Side-chain replacements in an antibody Fv designed against a DUF3572 family protein

The target, a DUF3572 family protein from Pseudomonadota: MALLALSWLLGDGERAERLLSLTGMTVDDLRAGASSPRILAEFIRYLEGHEADLIAAADAIGASPAALVNARIQLERQT

The starting Fv, numbered sequentially along each chain: VH: QVQLVESGPEMRKPGESLKISCKTSGYTSTFPHIAWVRQLPGKGLQWMGIIFLFLNLARYHPSVQGHVTMSTDSSLTTAYLQWSSLKASDTGIYYCARVRRRGATSYFLDSWGQGTLVTVSS VL: DIQLTQSPDSLAVSLGERATINCKSSQSRLSSEKLRKRLAWYQHKSGQPPKLLFFWASIRASGVSDRFSGSGSGTDFTLTIDNLQAEDVALYYCQHQTFISGNFGQGTKLEIK

Predicted structure:
């Protein structure tokens, strides 16, 4: 779920640039972070701060916005 | 000027393996998404699936799930489509295409490779 | 999963006349108006890769002649080719594409009468 949401976010150049700018991450940092529950949770928190994007990402991956938020909670419990 | 260049025609016998490629160039983004679409003899275009190259993450149409594998190279510029055991019914033309998005909800295939002819016969 | 049915399966139209191709979705509608126009059209000529004609039902792709038009919403969509030219002989496909899947109609063969 989280990896599909991240793929959705990165599939748009403007959204991808905003994410990297706000997090200060390089592309290499992002790739390495894709295997980190903590970093994946941060991507979902980013979407939660952008409600329209949260709704669109959830729709795109066949999930509800609530299911994405729950995925973030679960990821944070692994850290 | 996005370009997708596919590998050349392939001839195989049933049961053999095969890996075909789609090399991407001209991207301004580092996060390309590539679809595979095939046309079997006498049939129309059929969606096979999509690979998100940056994460090496694929989603397959049910009709090819478990039969093919999509992957990428270490430079994240080439998409691969692979069979471990070809069937005669795999004979057809295989296209790769760039998945484009307008806004949050509109998706389409705006750049296409030239197609790879795969022939599987005894 | 959305099924797309095109009609007719084939048609022959005289040069300079109008060709009309229909695409019908099995799913009656999506909940959001934004999603009711999620349909693309492609042209596929023999020996060439497919070419995008329209996305979002009616938005023309770059390099597509103004003789072509796309319309429709929800379950019924139409591709129209005015002043038919010999170069328009091709297979035409509608497609409903999401982020992770894309279904094509069965195709419509257009010929010169």
């Amino acid at each position: 779920m989280a990896l599909l949401a991240l793929s959705w976010l990165l599939g748009d150049g403007e959204r991808a640039e905003r994410l990297l700018s706000l997090t200060g991450m390089t592309v290499d940092d992002l790739r390495a972070g894709a295997s980190s529950p903590r970093i994946l949770a941060e991507f979902i928190r980013y979407l939660e701060g952008h409600e329209a994007d949260l709704i669109a990402a959830a729709d795109a991956i066949g999930a509800s916005p609530a299911a994405l938020v729950n995925a973030r909670i679960q990821l944070e419990r692994q850290t | 000027q996005v370009q997708l260049v596919e590998s050349g025609p392939e001839m195989r016998k049933p049961g053999e393996s095969l890996k075909i490629s789609c090399k991407t160039s001209g991207y301004t983004s580092t996060f390309p998404h590539i679809a595979w679409v095939r046309q079997l003899p006498g049939k129309g275009l059929q969606w096979m699936g999509i690979i998100f190259l940056f994460l090496n993450l694929a989603r397959y149409h049910p009709s090819v799930q478990g039969h093919v594998t999509m992957s990428t190279d270490s430079s994240l510029t080439t998409a691969y489509l692979q069979w471990s055991s070809l069937k005669a019914s795999d004979t057809g033309i295989y296209y790769c295409a760039r998945v484009r998005r307008r806004g949050a909800t509109s998706y389409f295939l705006d750049s296409w490779g030239q197609g790879t002819l795969v022939t599987v016969s005894s | 999963d959305i099924q797309l049915t095109q009609s007719p399966d084939s048609l022959a139209v005289s040069l300079g006349e109008r060709a009309t191709i229909n695409c019908k979705s099995s799913q009656s509608r999506l909940s959001s108006e934004k999603l009711r126009k999620r349909l693309a059209w492609y042209q596929h000529k023999s020996g060439q890769p497919p070419k995008l004609l329209f996305f979002w039902a009616s938005i023309r792709a770059s390099g597509v002649s103004d003789r072509f038009s796309g319309s429709g919403s929800g379950t019924d969509f139409t591709l129209t080719i005015d002043n038919l030219q010999a170069e328009d002989v091709a297979l035409y496909y509608c497609q409903h594409q999401t982020f992770i899947s894309g279904n094509f109609g069965q195709g419509t063969k257009l010929e010169i009468k």

All structures and effects described here come from computation, not from experiment.

The first trial, heavy Phe52Arg + light Ile100Phe, gives a far poorer predicted binder than the starting design. Heavy Phe52, in CDR-H2, lies against target Leu4 and Ser7, while light Ile100, in CDR-L3, only grazes target Leu4 and Ala60. The variant cannot be placed reliably on the target. A charge beside a leucine or an oversized ring could be responsible, but the two cannot be separated.

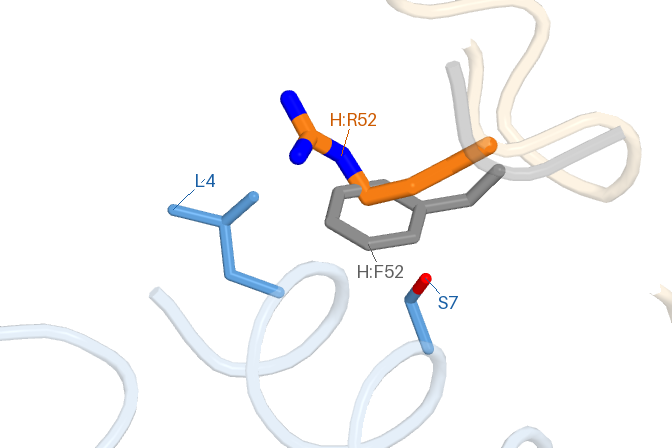
Heavy Phe52Arg beside target Leu4 and Ser7, with the old side chain gray, the new one orange and target residues blue. The close-ups each come from a single predicted structure, whose polar contacts are dashed; some don't hold up in repeat predictions, and the text doesn't count them.

Heavy Arg102Lys + light Ile100Leu outperforms the starting design in silico, and the pair becomes the working design. Neither side chain at heavy 102, in CDR-H3, holds a lasting contact. Light Leu100 still brushes target Leu4 and Ala60 and now reaches Ile61, while heavy Phe31 loses target Val27. Leucine may fit this nonpolar spot better, but neither replacement can be credited alone.

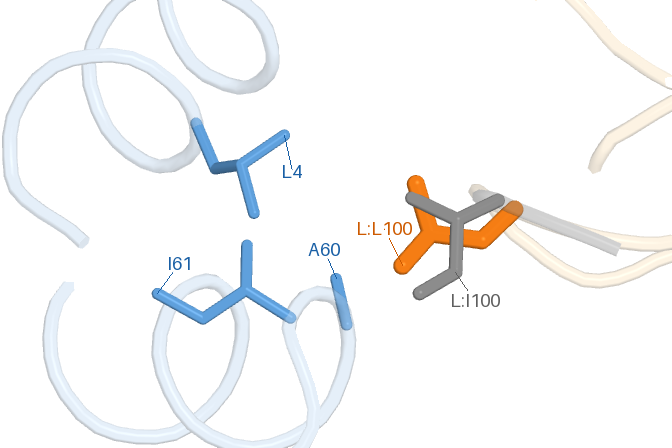
Light Ile100Leu with target Leu4, Ala60 and Ile61.

Heavy Arg59Lys is predicted to be neutral, so arginine stays. Both residues at this CDR-H2 position rest against target Leu4, and heavy Phe31 regains target Val27 in the variant. The contact with Leu4 presumably needs only the aliphatic stem that both side chains offer.

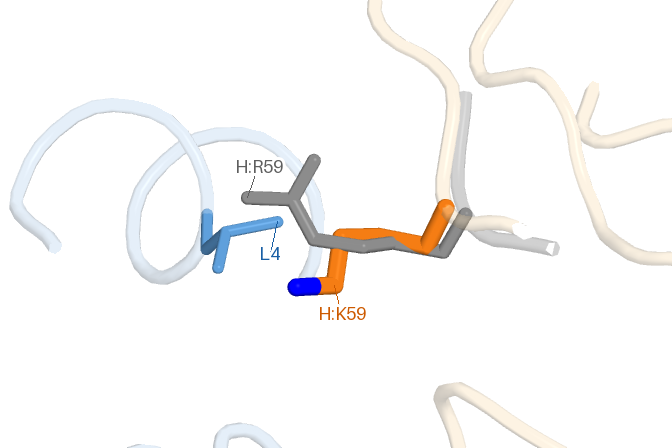
Heavy Arg59Lys next to target Leu4.

Heavy Arg101Gln yields a better predicted binder and is carried forward. In CDR-H3, the arginine hydrogen-bonds to the backbone of target Trp8 and leans on Trp8 and Asp12, but it also brings a positive charge close to target Arg15. Glutamine simply settles against target Gly11. Relief of the repulsion probably outweighs the contacts given up.

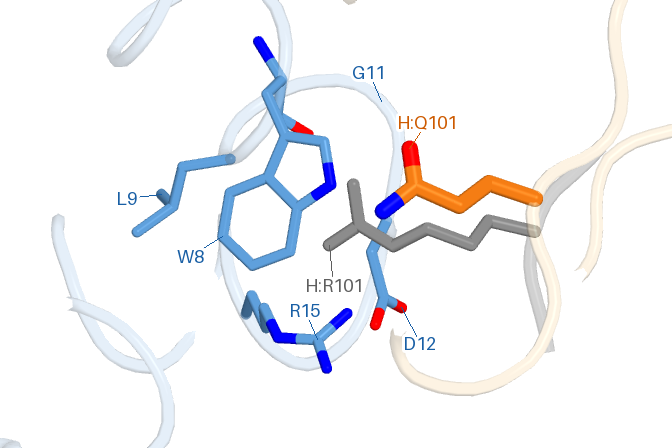
Heavy Arg101Gln among target Trp8, Gly11, Asp12 and Arg15.

Heavy Leu55Phe is predicted to be beneficial and joins the working design. The leucine, in CDR-H2, touches target Leu6 and Ser7. The ring keeps these and extends to target Leu3, Leu10, Leu30 and Ala34, although heavy Phe54 gives up Leu10. It appears to fill a hydrophobic hollow between target helices that leucine only partly occupies.

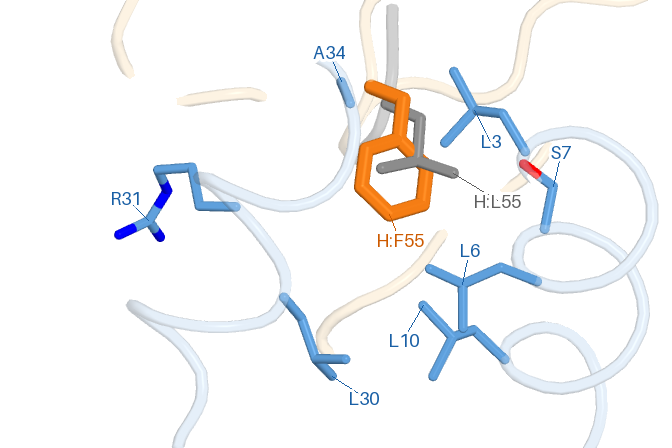
Heavy Leu55Phe with target Leu3, Leu6, Ser7, Leu10, Leu30 and Ala34.

Light Phe99Leu underperforms in silico and is dropped. This CDR-L3 phenylalanine spans target Ser7, Trp8, Ala60 and Ile61, whereas leucine retains only Trp8 and Ala60. Heavy Phe31 also loses target Leu30, and a new salt bridge from light Lys34 to target Asp59 does not compensate. Hydrophobic character alone seems insufficient here without the ring's reach.

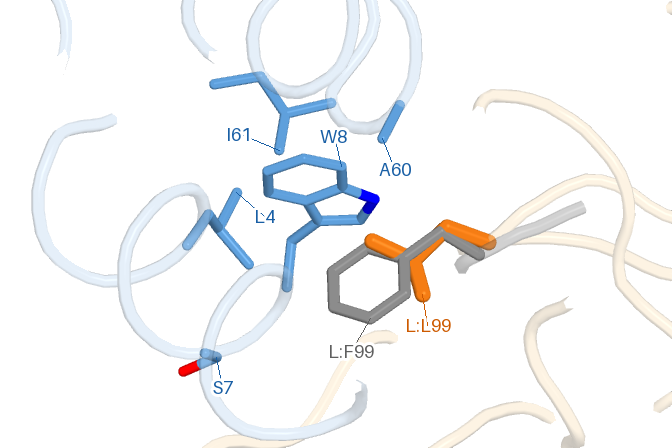
Light Phe99Leu with target Ser7, Trp8, Ala60 and Ile61.

With light Phe99Gln, the Fv is a poorer predicted binder, and phenylalanine is retained. Glutamine makes only glancing contact with target Asp59 and Ala60, and the hydrogen bond from heavy Tyr107 to target Trp8 disappears. Taken with the leucine result, this suggests that the surface around Trp8 prefers a broad aromatic face.

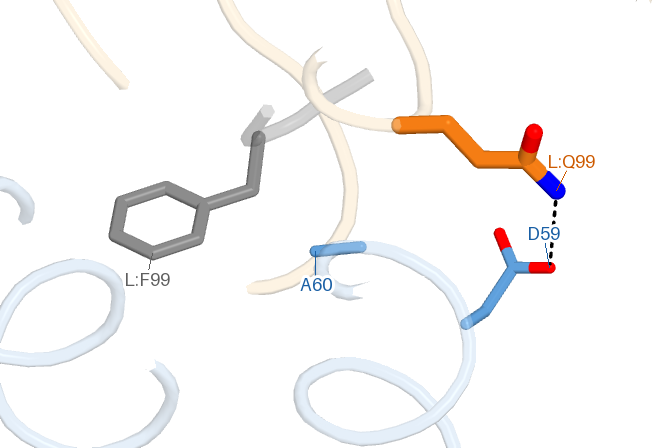
Light Phe99Gln near target Asp59 and Ala60, with the old binder superposed on the new pose.

Heavy Phe55Ile is predicted to be strongly deleterious and is discarded. Isoleucine touches only target Leu3 and Leu4, abandoning Leu6, Ser7, Leu10, Leu30 and Ala34. Its neighbours rearrange too: heavy Phe54 trades target Val27 for Leu10, and heavy Leu57 loses target Leu3. A shorter side chain that branches next to the backbone probably cannot enter the hollow the ring fills.

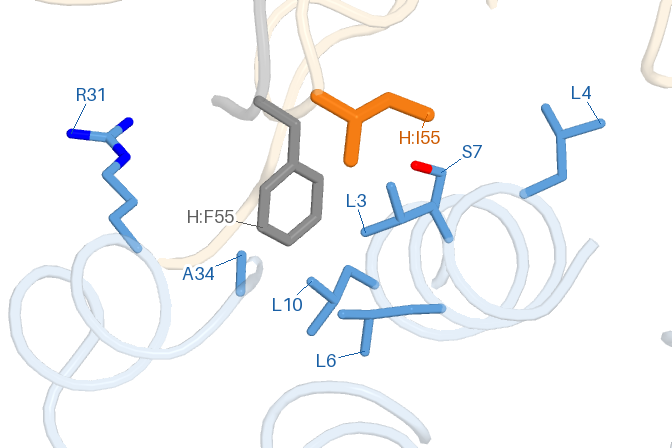
Heavy Phe55Ile with target Leu3, Leu4, Leu6, Ser7, Leu10 and Ala34.

Heavy Pro32Arg outperforms the working design in silico and is adopted. Neither residue at this CDR-H1 position touches the target consistently, so the contacts do not explain the gain. Removing proline's backbone constraint might help the loop position heavy Phe31 and His33, but that is conjecture.

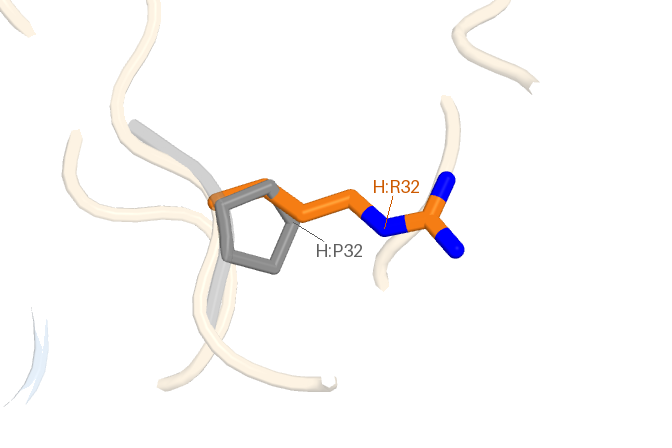
Heavy Pro32Arg, with no target residue near enough to be drawn.

Light Arg38Thr leaves predicted binding essentially unchanged, and the working design keeps its arginine. That CDR-L1 residue forms a salt bridge with target Asp59, while threonine has no persistent contact. The bridge seems to contribute little overall, as is common when an ion pair must compete with water.

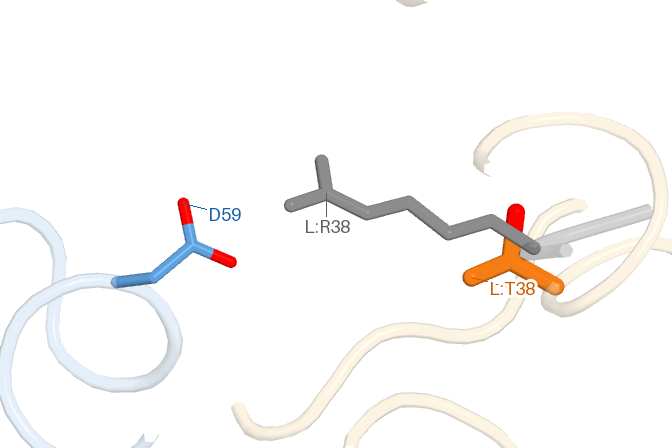
Light Arg38Thr opposite target Asp59.

The variant with heavy Ser29Leu is a poorer predicted binder and is set aside. The serine, in CDR-H1, stays clear of the target, whereas leucine reaches target Gly13. The added contact does not account for the loss, though a glycine flanked by acidic residues offers a leucine little to bury itself against.

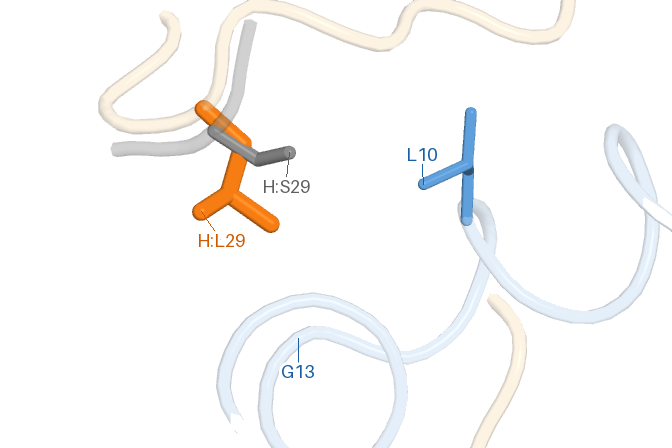
Heavy Ser29Leu near target Leu10 and Gly13.

Heavy Phe55Leu + light Leu100Gln underperforms by a wide margin in silico, and neither is kept. Heavy Leu55 holds target Leu3, Leu6 and Ser7 but misses Leu10 and Ala34. Light Gln100 exchanges packing on target Ile61 for contact with Leu4 and hydrogen bonds to the backbone of Ala60 and Ile61, while light Phe99 also loses Ile61. The earlier comparison of leucine and phenylalanine at heavy 55 suggests that losing the ring is part of the cost. The glutamine's own effect is unknown, but its hydrogen bonds do not rescue the pair.

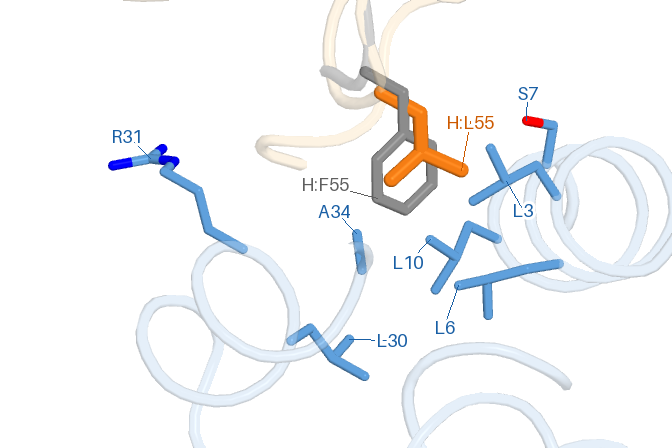
Heavy Phe55Leu with target Leu3, Leu6, Ser7, Leu10 and Ala34.

For heavy Phe31Asp the predicted effect is severely deleterious, so phenylalanine remains. In CDR-H1 the ring covers target Leu10, Ala16 and Leu30, whereas aspartate scarcely meets Leu10 and Gly11. Heavy Thr30 and Phe54 pick up contacts with target Leu10, the threonine including a hydrogen bond to its backbone. These apparently cannot offset uncovering a hydrophobic patch and placing a charge beside it.

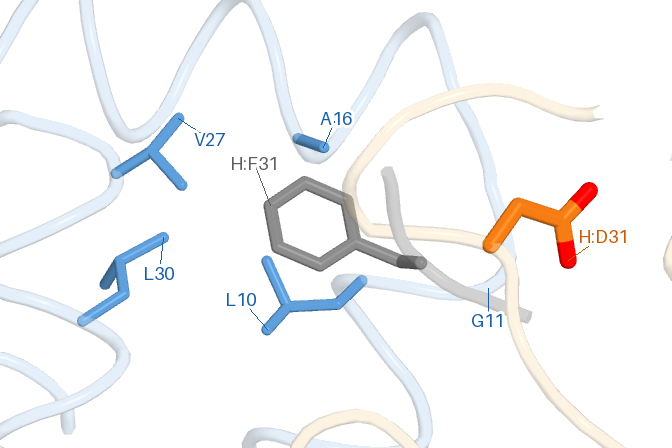
Heavy Phe31Asp with target Leu10, Gly11, Ala16 and Leu30.

Heavy His33Glu makes a poorer predicted binder and is not taken up. The CDR-H1 histidine hydrogen-bonds to the backbone of target Ser7 and lies against Gly11. Glutamate merely skims both, although heavy Gln101 gains a hydrogen bond to target Arg15. A likely reason is that a carboxylate cannot donate a hydrogen bond to a backbone carbonyl as histidine can.

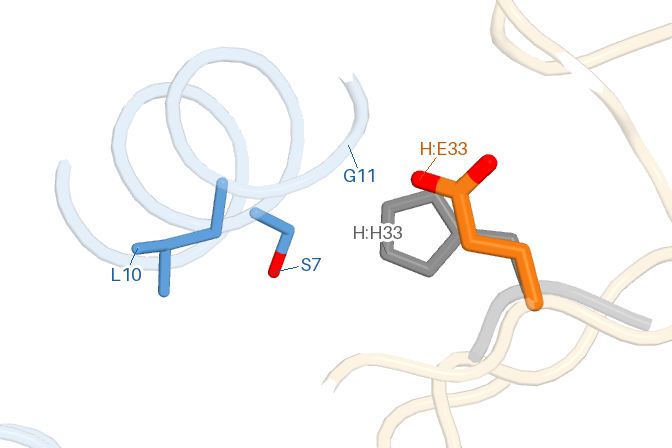
Heavy His33Glu beside target Ser7 and Gly11.

Heavy Phe31Asn underperforms in silico, leaving the working design as it is. Asparagine sits against target Gly11 and hydrogen-bonds to its backbone, but surrenders the ring's contacts with target Leu10, Ala16 and Leu30. Heavy Thr30 and Phe54 again move onto Leu10. The penalty is milder than with aspartate, which suggests that lost hydrophobic packing hurts in both cases and that the charge adds to it.

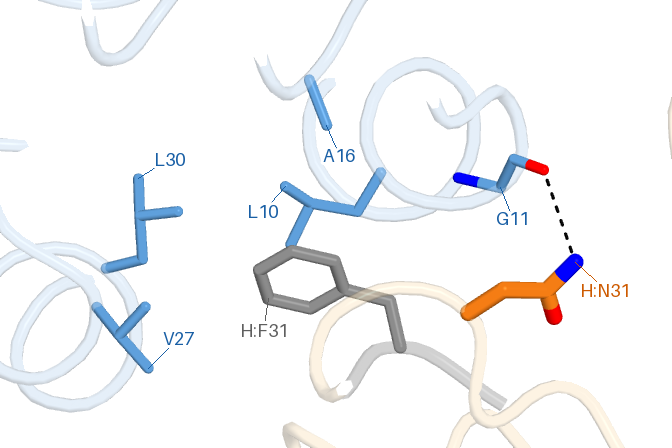
Heavy Phe31Asn with target Leu10, Gly11, Ala16 and Leu30.

The best design overall therefore carries heavy Pro32Arg + Leu55Phe + Arg101Gln + Arg102Lys together with light Ile100Leu. It is a far better predicted binder than the start, and its interface is modelled with confidence.

The final sequence: VH: QVQLVESGPEMRKPGESLKISCKTSGYTSTFRHIAWVRQLPGKGLQWMGIIFLFFNLARYHPSVQGHVTMSTDSSLTTAYLQWSSLKASDTGIYYCARVRQKGATSYFLDSWGQGTLVTVSS VL: DIQLTQSPDSLAVSLGERATINCKSSQSRLSSEKLRKRLAWYQHKSGQPPKLLFFWASIRASGVSDRFSGSGSGTDFTLTIDNLQAEDVALYYCQHQTFLSGNFGQGTKLEIK

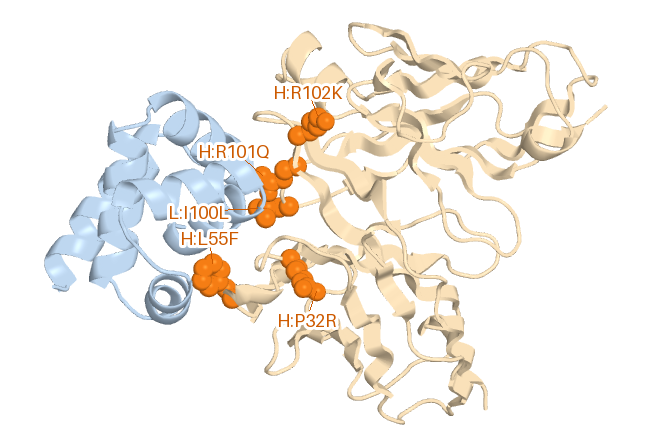
The whole final complex, with the target pale blue, the binder pale orange and side chains that differ from the start as orange spheres.

On this target the predictions favor aromatic rings on the hydrophobic faces of the helices. Heavy Phe55 fills the hollow lined by target Leu3, Leu6, Leu10 and Ala34, heavy Phe31 covers target Leu10, Ala16 and Leu30, and light Phe99 spans from target Trp8 to Ile61. Around them, heavy Phe52, Phe54 and Leu57 and light Leu100 add nonpolar contact, though none is tested singly.

Among polar positions, the predictions favor a hydrogen-bond donor such as histidine at heavy 33, facing the backbone of target Ser7, and a neutral side chain at heavy 101. In the final model, heavy Gln101 bonds to the backbone of target Trp8, heavy Tyr107 also bonds to Trp8, and the backbone of heavy Gly103 bonds to target Arg15. Arginine is preferred to proline at heavy 32 for reasons that remain unclear, while heavy 59 accepts lysine and the salt bridge from light Arg38 to target Asp59 appears dispensable.

What the predictions disfavor is a smaller or polar side chain in place of heavy Phe31, heavy Phe55 or light Phe99, even where new polar contacts appear. They also argue against an acid at heavy 31 or 33, a leucine at heavy 29, and a positive charge at heavy 101 close to target Arg15.